The target is a bacterial DUF433 domain-containing protein, and the binder is a nanobody.

Target sequence: MAILDWSQCPAVESVPGRLGGAWVFRNTRMPVSAVFENLEAGASIEEIIEQFDITREQINAVLEFAARSLDPAHATKSSVDAHSV

Starting nanobody sequence: QVQLVESGGGLVQAGGSLKVSCAASGRASAIKVMAWFRQAPGKEREFVSGINRDGSTNYADSVKGRFTISRDNTKNTVSLQMDSLKPEDTAVYYCAATFGDYLLGDGFPGGFYWGQGTQVTVSS

The predicted pose of the binder on its target:
């Protein structure tokens, strides 16, 4: 399983000495993890935007980045994949 | 949504004790961390103490040994027992809650739900 490299997401940053270096939305103290944690707890995106003063565009950027990191760009099936697996 | 309501603030003499409490409602059962922050006049809001759902705790150095945080997960409440109070502890005390697991000791994080605060005043 690949580790998600948040440094490749332009909407986020990690600032040494702030929140233990957690990834936050750029120019905020809002952890990216908080969006996922609130969604898991049942909050809607609209509730998150209103509660935490971040934009839908910021959330979408993070969701798209995460989704793209799971999409194999050149994944192909080959006869080797049938390795007697 | 989470709503937080603090209670128990008041006036107390130096060396005295006071307990503040906070009740959570809404999606309260999903809360992983509950915490207390405080803000004195003219100062930034600062972390005081936090408690995870499993009962593990963290304290700012300025309150260690004097303050005790506790949590009742069935009532979704957090309390802060404040002993050996000093005039420097005078502040508005804010309850905070989050669905995340991260530590609270390095500033004022976003992603928290906040109460309205309760005033604690310690006279000399």
């Amino acid at each position: 399983m690949a580790i998600l490299d948040w440094s490749q997401c332009p909407a986020v940053e990690s600032v040494p000495g702030r929140l233990g270096g957690a990834w936050v939305f750029r120019n905020t103290r809002m952890p990216v993890s908080a969006v996922f944690e609130n969604l898991e707890a049942g909050a809607s995106i609209e509730e998150i935007i209103e509660q935490f003063d971040i934009t839908r565009e910021q959330i979408n950027a993070v969701l798209e980045f995460a989704a793209r990191s799971l999409d194999p760009a050149h994944a192909t099936k080959s006869s080797v994949d049938a390795h007697s697996v | 949504q989470v709503q937080l309501v603090e209670s128990g603030g008041g006036l107390v003499q130096a060396g005295g004790s006071l307990k503040v409490s906070c009740a959570a409602s809404g999606r309260a059962s999903a809360i992983k961390v509950m915490a207390w922050f405080r803000q004195a006049p003219g100062k930034e809001r600062e972390f005081v103490s936090g408690i995870n759902r499993d009962g593990s705790t963290n304290y700012a150095d300025s309150v260690k040994g004097r303050f005790t945080i506790s949590r009742d997960n069935t009532k979704n409440t957090v309390s802060l027992q404040m002993d050996s109070l000093k005039p420097e502890d005078t502040a508005v005390y804010y309850c905070a809650a989050t669905f995340g697991d991260y530590l609270l000791g390095d500033g004022f994080p976003g992603g928290f739900y906040w109460g309205q605060g309760t005033q604690v005043t310690v006279s000399s």

Every structure here, and every verdict of better or worse binding, was computed, and none was checked by measurement.

The first mutant, numbered like all that follow by simple position along each chain, carried four swaps. Ala30 to Thr was in CDR1, where Ala30 lightly touched the target's Ala41. The others were in CDR3: Phe99 to Tyr, Tyr102 to His and Phe108 to Tyr. Phe99 packed against the target's Glu37, Asn38 and Ala41, Tyr102 grazed Pro31 and Glu37, and Phe108 made a backbone hydrogen bond to Arg29. Predicted affinity rose, and this mutant became the parent. Tyr99 kept the packing of Phe99, while His102 lost its steady contact and Tyr108 only brushed Leu19 and Arg29. The contacts do not show which swap helped.

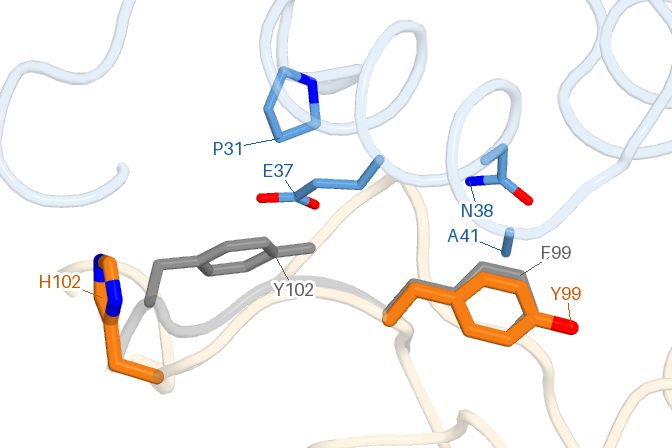
Phe99 to Tyr and Tyr102 to His, with the old side chains gray, the new ones orange, and the target's Pro31, Glu37, Asn38 and Ala41 blue. These views use one predicted model apiece and draw its polar contacts as dashes; the discussion ignores those that don't recur across predictions.

The next mutant had a single CDR1 swap, Met34 to Phe. Met34 had no steady contact with the target. The modelled interface was essentially unchanged, so the parent stayed. Phe34 did not reach the target either, which probably explains why the larger aromatic ring made so little difference.

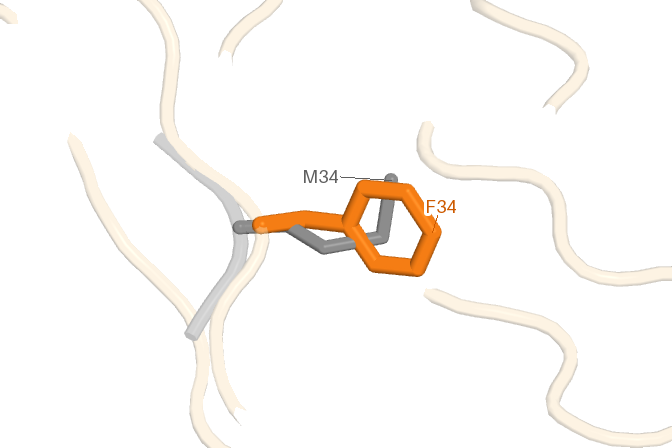
Met34 to Phe in CDR1, with no target residue close enough to be drawn.

Three swaps followed together: Thr30 to Ser in CDR1, and Gly100 to Ser and Tyr113 to Trp in CDR3. Thr30 lightly touched the target's Ala41, and Gly100 lightly touched Glu37. Tyr113 hydrogen-bonded to Asn38 and packed on Gln51 and Phe52. The result was a predicted loss, and the parent was kept. Yet Ser100 gained a hydrogen bond to Glu37, and Trp113 kept every contact listed for Tyr113. The contacts therefore leave the loss unexplained, and no one swap can be blamed.

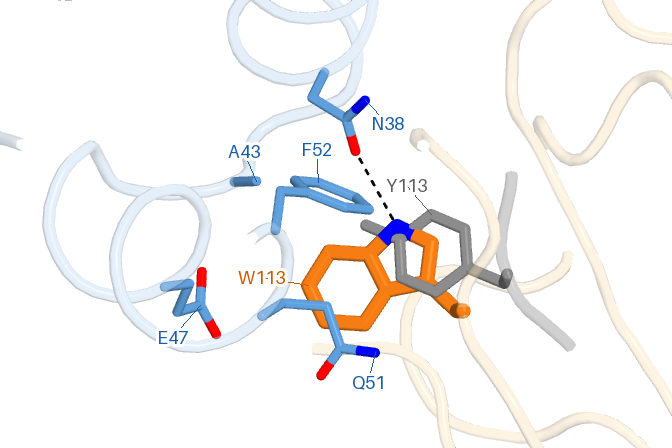
Tyr113 to Trp, beside the target's Asn38, Ala43, Glu47, Gln51 and Phe52.

Another mutant changed four CDR3 positions: Tyr99 to Gln, Gly105 to Ser, Asp106 to His and Tyr108 to Asn. In the parent, Tyr99 packed on the target's Glu37, Asn38 and Ala41. Asp106 brushed Gly17 and Leu19, Tyr108 brushed Leu19 and Arg29, and Gly105 had no steady contact. The modelled interface deteriorated, and the parent remained in place. The model gave no reliable placement for this mutant, so its new contacts cannot be read. One plausible factor is that Gln99 lacks the aromatic ring that did the packing, though four swaps were made at once.

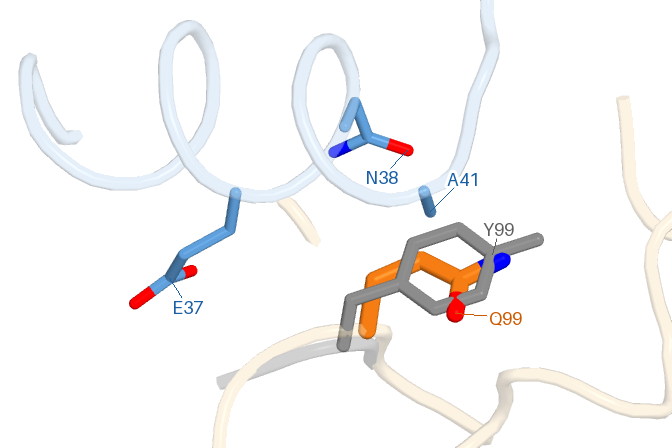
Tyr99 to Gln, with the target's Glu37, Asn38 and Ala41.

Arg27 to Lys in CDR1 was then combined with Gly105 to Glu and Asp106 to Ser in CDR3. Arg27 formed a salt bridge with the target's Glu47, hydrogen-bonded to the backbone of Ala41 and Gly42, and packed on Ala41 and Ala43. Gly105 had no steady contact, and Asp106 only grazed Gly17 and Leu19. Predicted affinity fell, leaving the parent as it was. Lys27 kept a hydrogen bond to the backbone of Gly42 and some packing there, but the salt bridge was gone. Glu105 lightly touched Leu19 and Gly20, and Ser106 touched nothing steadily. The weakened contacts at position 27 may account for part of the loss.

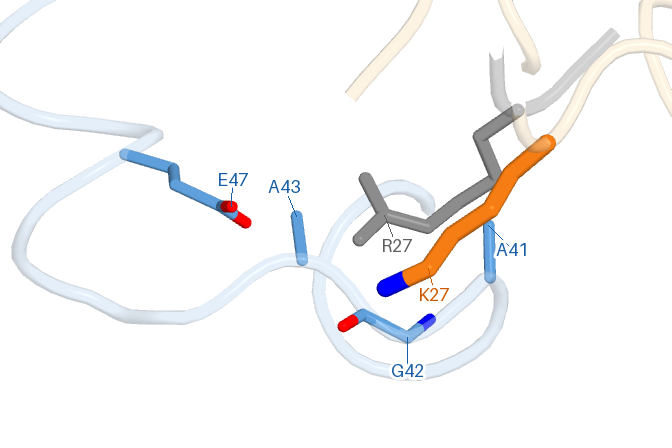
Arg27 to Lys, facing the target's Ala41, Gly42, Ala43 and Glu47.

Three neighbors near the end of CDR3 changed next: Gly111 to Val, Phe112 to Ile and Tyr113 to Leu. Gly111 lightly touched the target's Met30, Pro31, Ala34 and Phe52, and Phe112 lightly touched Gln51 and Phe52. Tyr113 supplied the hydrogen bond to Asn38 and packing on Gln51 and Phe52. There was a large predicted loss, so the parent held. With no dependable pose, the new contacts are unknown. Leu113 has no polar group to replace the hydrogen bond, and Val111 adds bulk where glycine had none; either could have contributed.

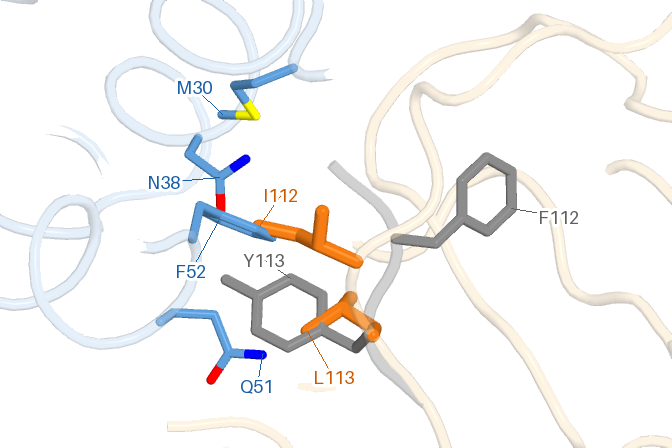
Phe112 to Ile and Tyr113 to Leu, laid onto the earlier design's pose, with the target's Met30, Asn38, Gln51 and Phe52.

The next mutant joined Thr30 to Lys in CDR1 with Tyr99 to Phe and Tyr108 to Phe in CDR3. Thr30 touched the target's Ala41 lightly, Tyr99 packed on Glu37, Asn38 and Ala41, and Tyr108 brushed Leu19 and Arg29. Predicted affinity barely moved, and the parent was retained. Lys30 packed on Ala41, Phe99 kept the same packing as Tyr99, and Phe108 made a backbone hydrogen bond to Arg29. At position 99, the shared aromatic ring probably mattered more than tyrosine's hydroxyl.

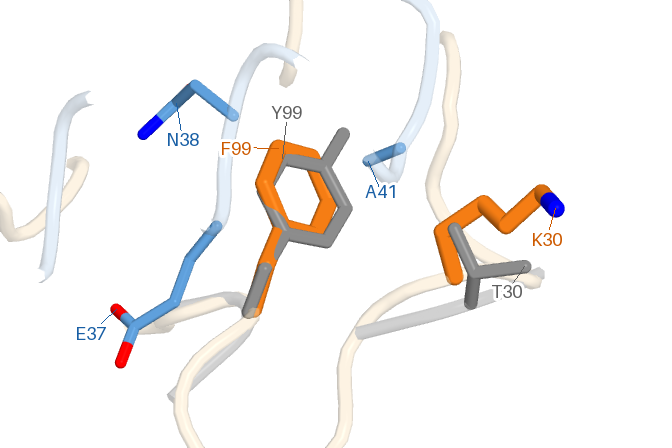
Tyr99 to Phe and Thr30 to Lys, near the target's Glu37, Asn38 and Ala41.

Three more CDR3 swaps came as a set: Thr98 to Lys, Asp106 to Tyr and Tyr108 to Met. Thr98 lightly touched the target's Glu37, Asp106 grazed Gly17 and Leu19, and Tyr108 grazed Leu19 and Arg29. The modelled interface neither improved nor deteriorated appreciably, so the parent did not change. Tyr106 now packed on Leu19 and Gly20, Met108 made a backbone hydrogen bond to Arg29, and unchanged Gly100 made one to Glu37. Lys98 still touched Glu37 only lightly. These added contacts brought no clear predicted benefit, for reasons the model does not reveal.

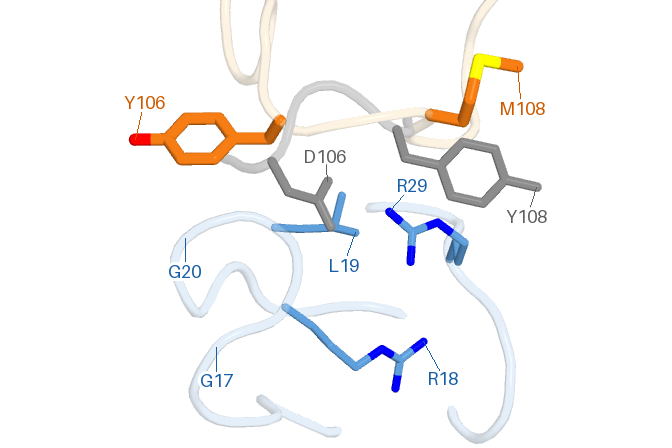
Asp106 to Tyr and Tyr108 to Met, with the target's Gly17, Arg18, Leu19, Gly20 and Arg29.

Tyr108 to Ala was then tried alone. The tyrosine made only light contact with the target's Leu19 and Arg29. Predicted affinity stayed about level, and the parent carried on. Ala108 made a backbone hydrogen bond to Arg29, while Asp106 gained one to the backbone of Leu19. Since the tyrosine side chain had been doing little in this parent, trimming it probably cost little.

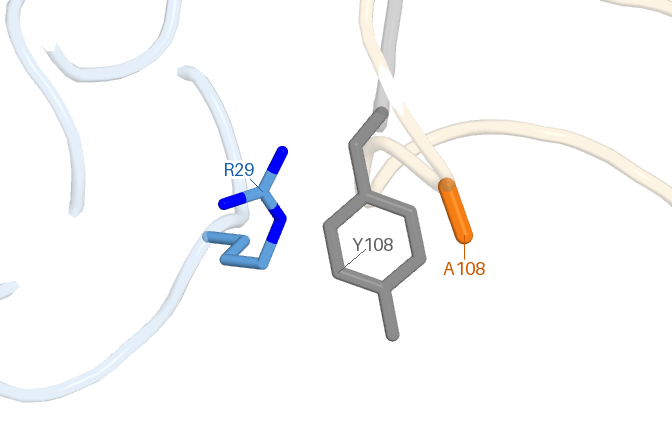
Tyr108 to Ala, beside the target's Arg29.

Another single swap, Val33 to Ile, was in CDR1. Val33 had no steady contact with the target. This brought a predicted gain, and the mutant became the new parent. Ile33 did not touch the target steadily either, but Leu104 in CDR3 now packed on the target's Ala22. The slightly larger side chain may have acted indirectly, through the binder's own packing.

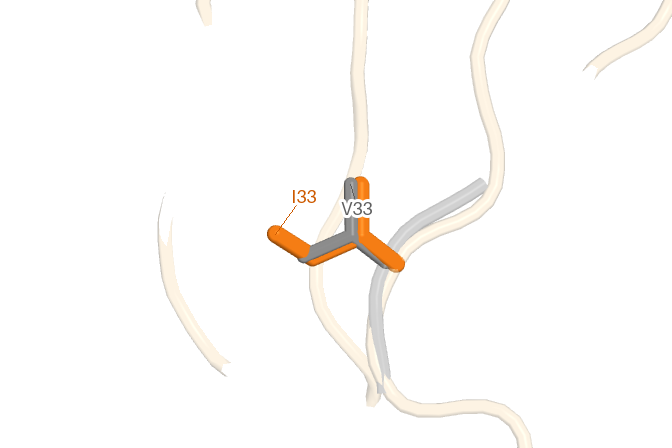
Val33 to Ile in CDR1, with no target residue close enough to be drawn.

From this parent, a mutant combined Arg27 to Tyr in CDR1 with Tyr99 to Asn and Gly110 to Ser in CDR3. Arg27 held the salt bridge with the target's Glu47, a hydrogen bond to the backbone of Gly42, and packing on Ala41, Gly42 and Ala43. Tyr99 packed on Glu37, Asn38 and Ala41, and Gly110 shared a backbone-to-backbone hydrogen bond with Arg29. Predicted affinity fell sharply, and the parent stood. The pose was too uncertain to read. Tyr27 has no positive charge to pair with Glu47, and Asn99 has no aromatic ring, so both losses are plausible contributors.

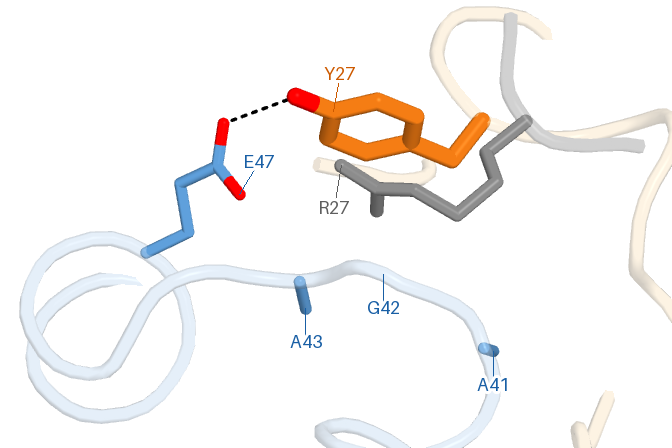
Arg27 to Tyr, with the target's Ala41, Gly42, Ala43 and Glu47.

CDR3 next received Asp101 to Arg, Tyr108 to Ile and Tyr113 to Leu. Asp101 had no steady contact, and Tyr108 lightly touched the target's Arg29. Tyr113 hydrogen-bonded to Asn38 and packed on Gln51 and Phe52. The modelled interface deteriorated, and the parent was not replaced. Leu113 still packed on Gln51 and Phe52 but lost the hydrogen bond to Asn38, a likely part of the cost. Arg101 lightly touched Glu37, and Ile108 and Asp106 made backbone hydrogen bonds to Arg29, but Leu104 no longer packed on Ala22.

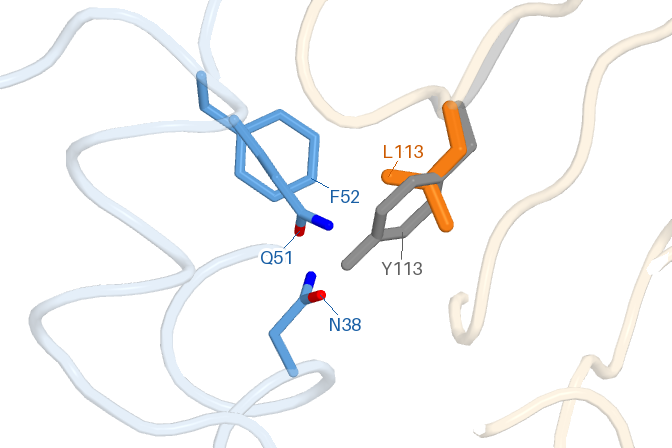
Tyr113 to Leu, against the target's Asn38, Gln51 and Phe52.

Tyr99 to Gly was tested on its own, removing the whole side chain that packed on the target's Glu37, Asn38 and Ala41. A large predicted loss followed, and the parent was kept. No new contacts could be assigned with confidence. Because this was the only swap, the loss can be traced to position 99, most likely to the missing aromatic ring.

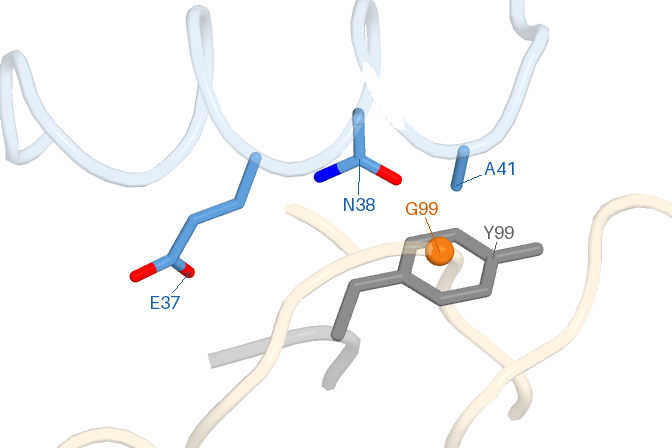
Tyr99 to Gly, with the target's Glu37, Asn38 and Ala41.

The following mutant paired Tyr99 to Phe with Pro109 to Phe and Tyr113 to Ile, all in CDR3. Tyr99 and Tyr113 made the contacts already described, and Pro109 lightly touched the target's Leu19 and Arg29. The outcome was a predicted loss, with no change of parent. Phe99 kept its packing. Ile113 kept Gln51 and Phe52 but not the hydrogen bond to Asn38, and Phe109 only brushed Leu19. Arg27's packing on Ala41 and Leu104's on Ala22 also disappeared. The missing polar contact at position 113 is a reasonable suspect, though not an isolated one.

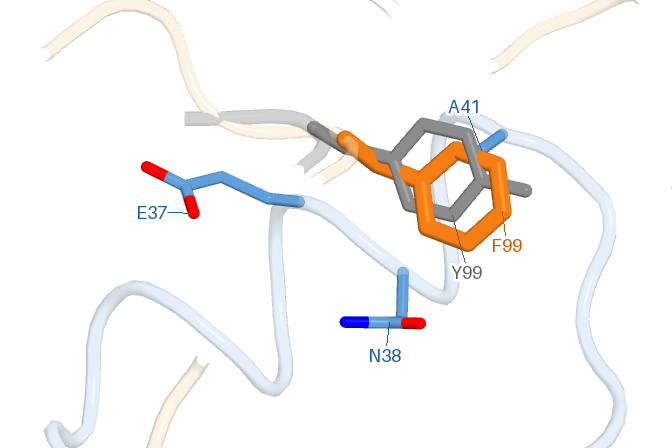
Tyr99 to Phe, packed near the target's Glu37, Asn38 and Ala41.

Pro109 to Asp came next, alone, at the position where proline lightly touched the target's Leu19 and Arg29. Predicted affinity rose, and this mutant became the parent. Asp109 formed a salt bridge with Arg29, a natural match of opposite charges and the likeliest reason for the gain. Nearby, Tyr108 now packed on Leu19 and Pro31, and Gly107 made a backbone hydrogen bond to Arg29. In exchange, Gly110 lost its backbone hydrogen bond with Arg29, and Leu104 lost its packing on Ala22 and Pro31.

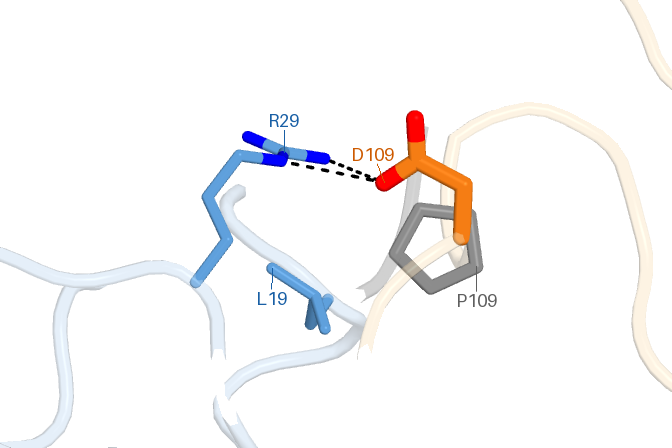
Pro109 to Asp, with the target's Leu19 and Arg29.

One further mutant combined Asp54 to Glu in CDR2 with Leu103 to Asn and Phe112 to Leu in CDR3. Asp54 and Leu103 had no steady contact, and Phe112 lightly touched the target's Gln51 and Phe52. The modelled interface improved, and the mutant became the parent. None of the three new side chains gained a contact: Leu112 touched the same residues just as lightly. Instead, His102 packed on Glu37 and Tyr108 hydrogen-bonded to Ser33, while Gly107 lost its hydrogen bond to Arg29. The effect looks indirect, and the swaps cannot be ranked.

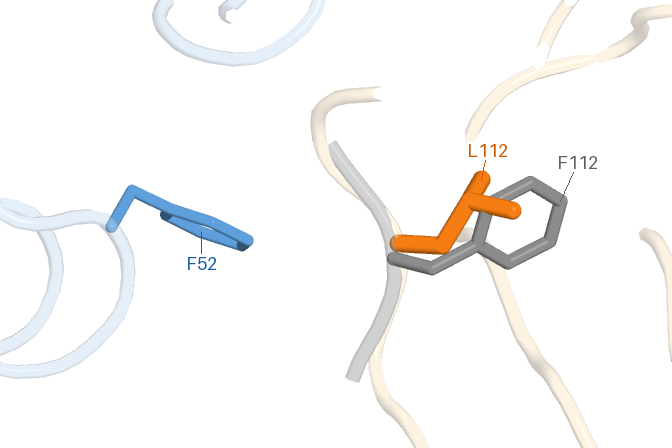
Phe112 to Leu, near the target's Phe52.

That mutant was the best design overall, with a large predicted gain over the starting nanobody.

Final nanobody sequence: QVQLVESGGGLVQAGGSLKVSCAASGRASTIKIMAWFRQAPGKEREFVSGINREGSTNYADSVKGRFTISRDNTKNTVSLQMDSLKPEDTAVYYCAATYGDHNLGDGYDGGLYWGQGTQVTVSS

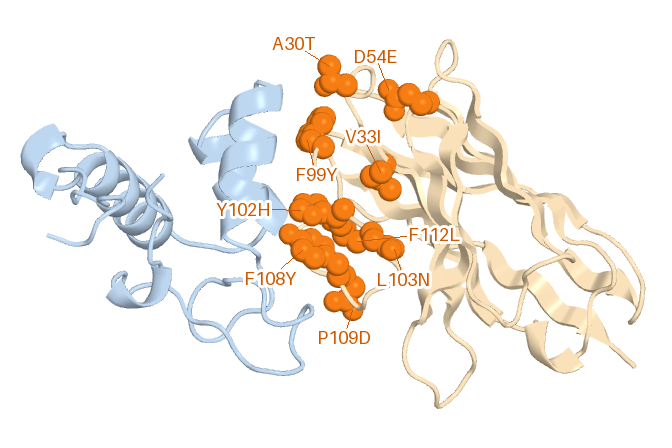
The whole final complex, with the target pale blue, the binder pale orange, and the side chains that differ from the start shown as orange spheres.

The predictions favor a binder that meets this target with a few well-matched side chains. Position 99 calls for an aromatic ring against Glu37, Asn38 and Ala41: Tyr and Phe packed alike, Gly alone was very costly, and Gln and Asn appeared only in mutants that lost. Position 113 favors Tyr, which joins packing on Gln51 and Phe52 to a hydrogen bond with Asn38. Leu, Ile and Trp all came with losses, though always beside other swaps, and Trp's contacts do not explain its result. Position 27 favors Arg, whose charge suits Glu47; Lys and Tyr fared worse, again in combinations. Position 109 favors Asp, whose negative charge answers Arg29, the clearest gain from a new contact.

Position 108 was more forgiving, since Ala, tested alone, was about as good as Tyr before Asp109 arrived. Side chains away from the target can matter too, as Ile33 showed. What the predictions advise against is stripping the ring from position 99, giving up Arg27's charge, or replacing Tyr113 with a purely greasy side chain. Bulk at Gly110 or Gly111 also deserves caution, though neither was tested alone.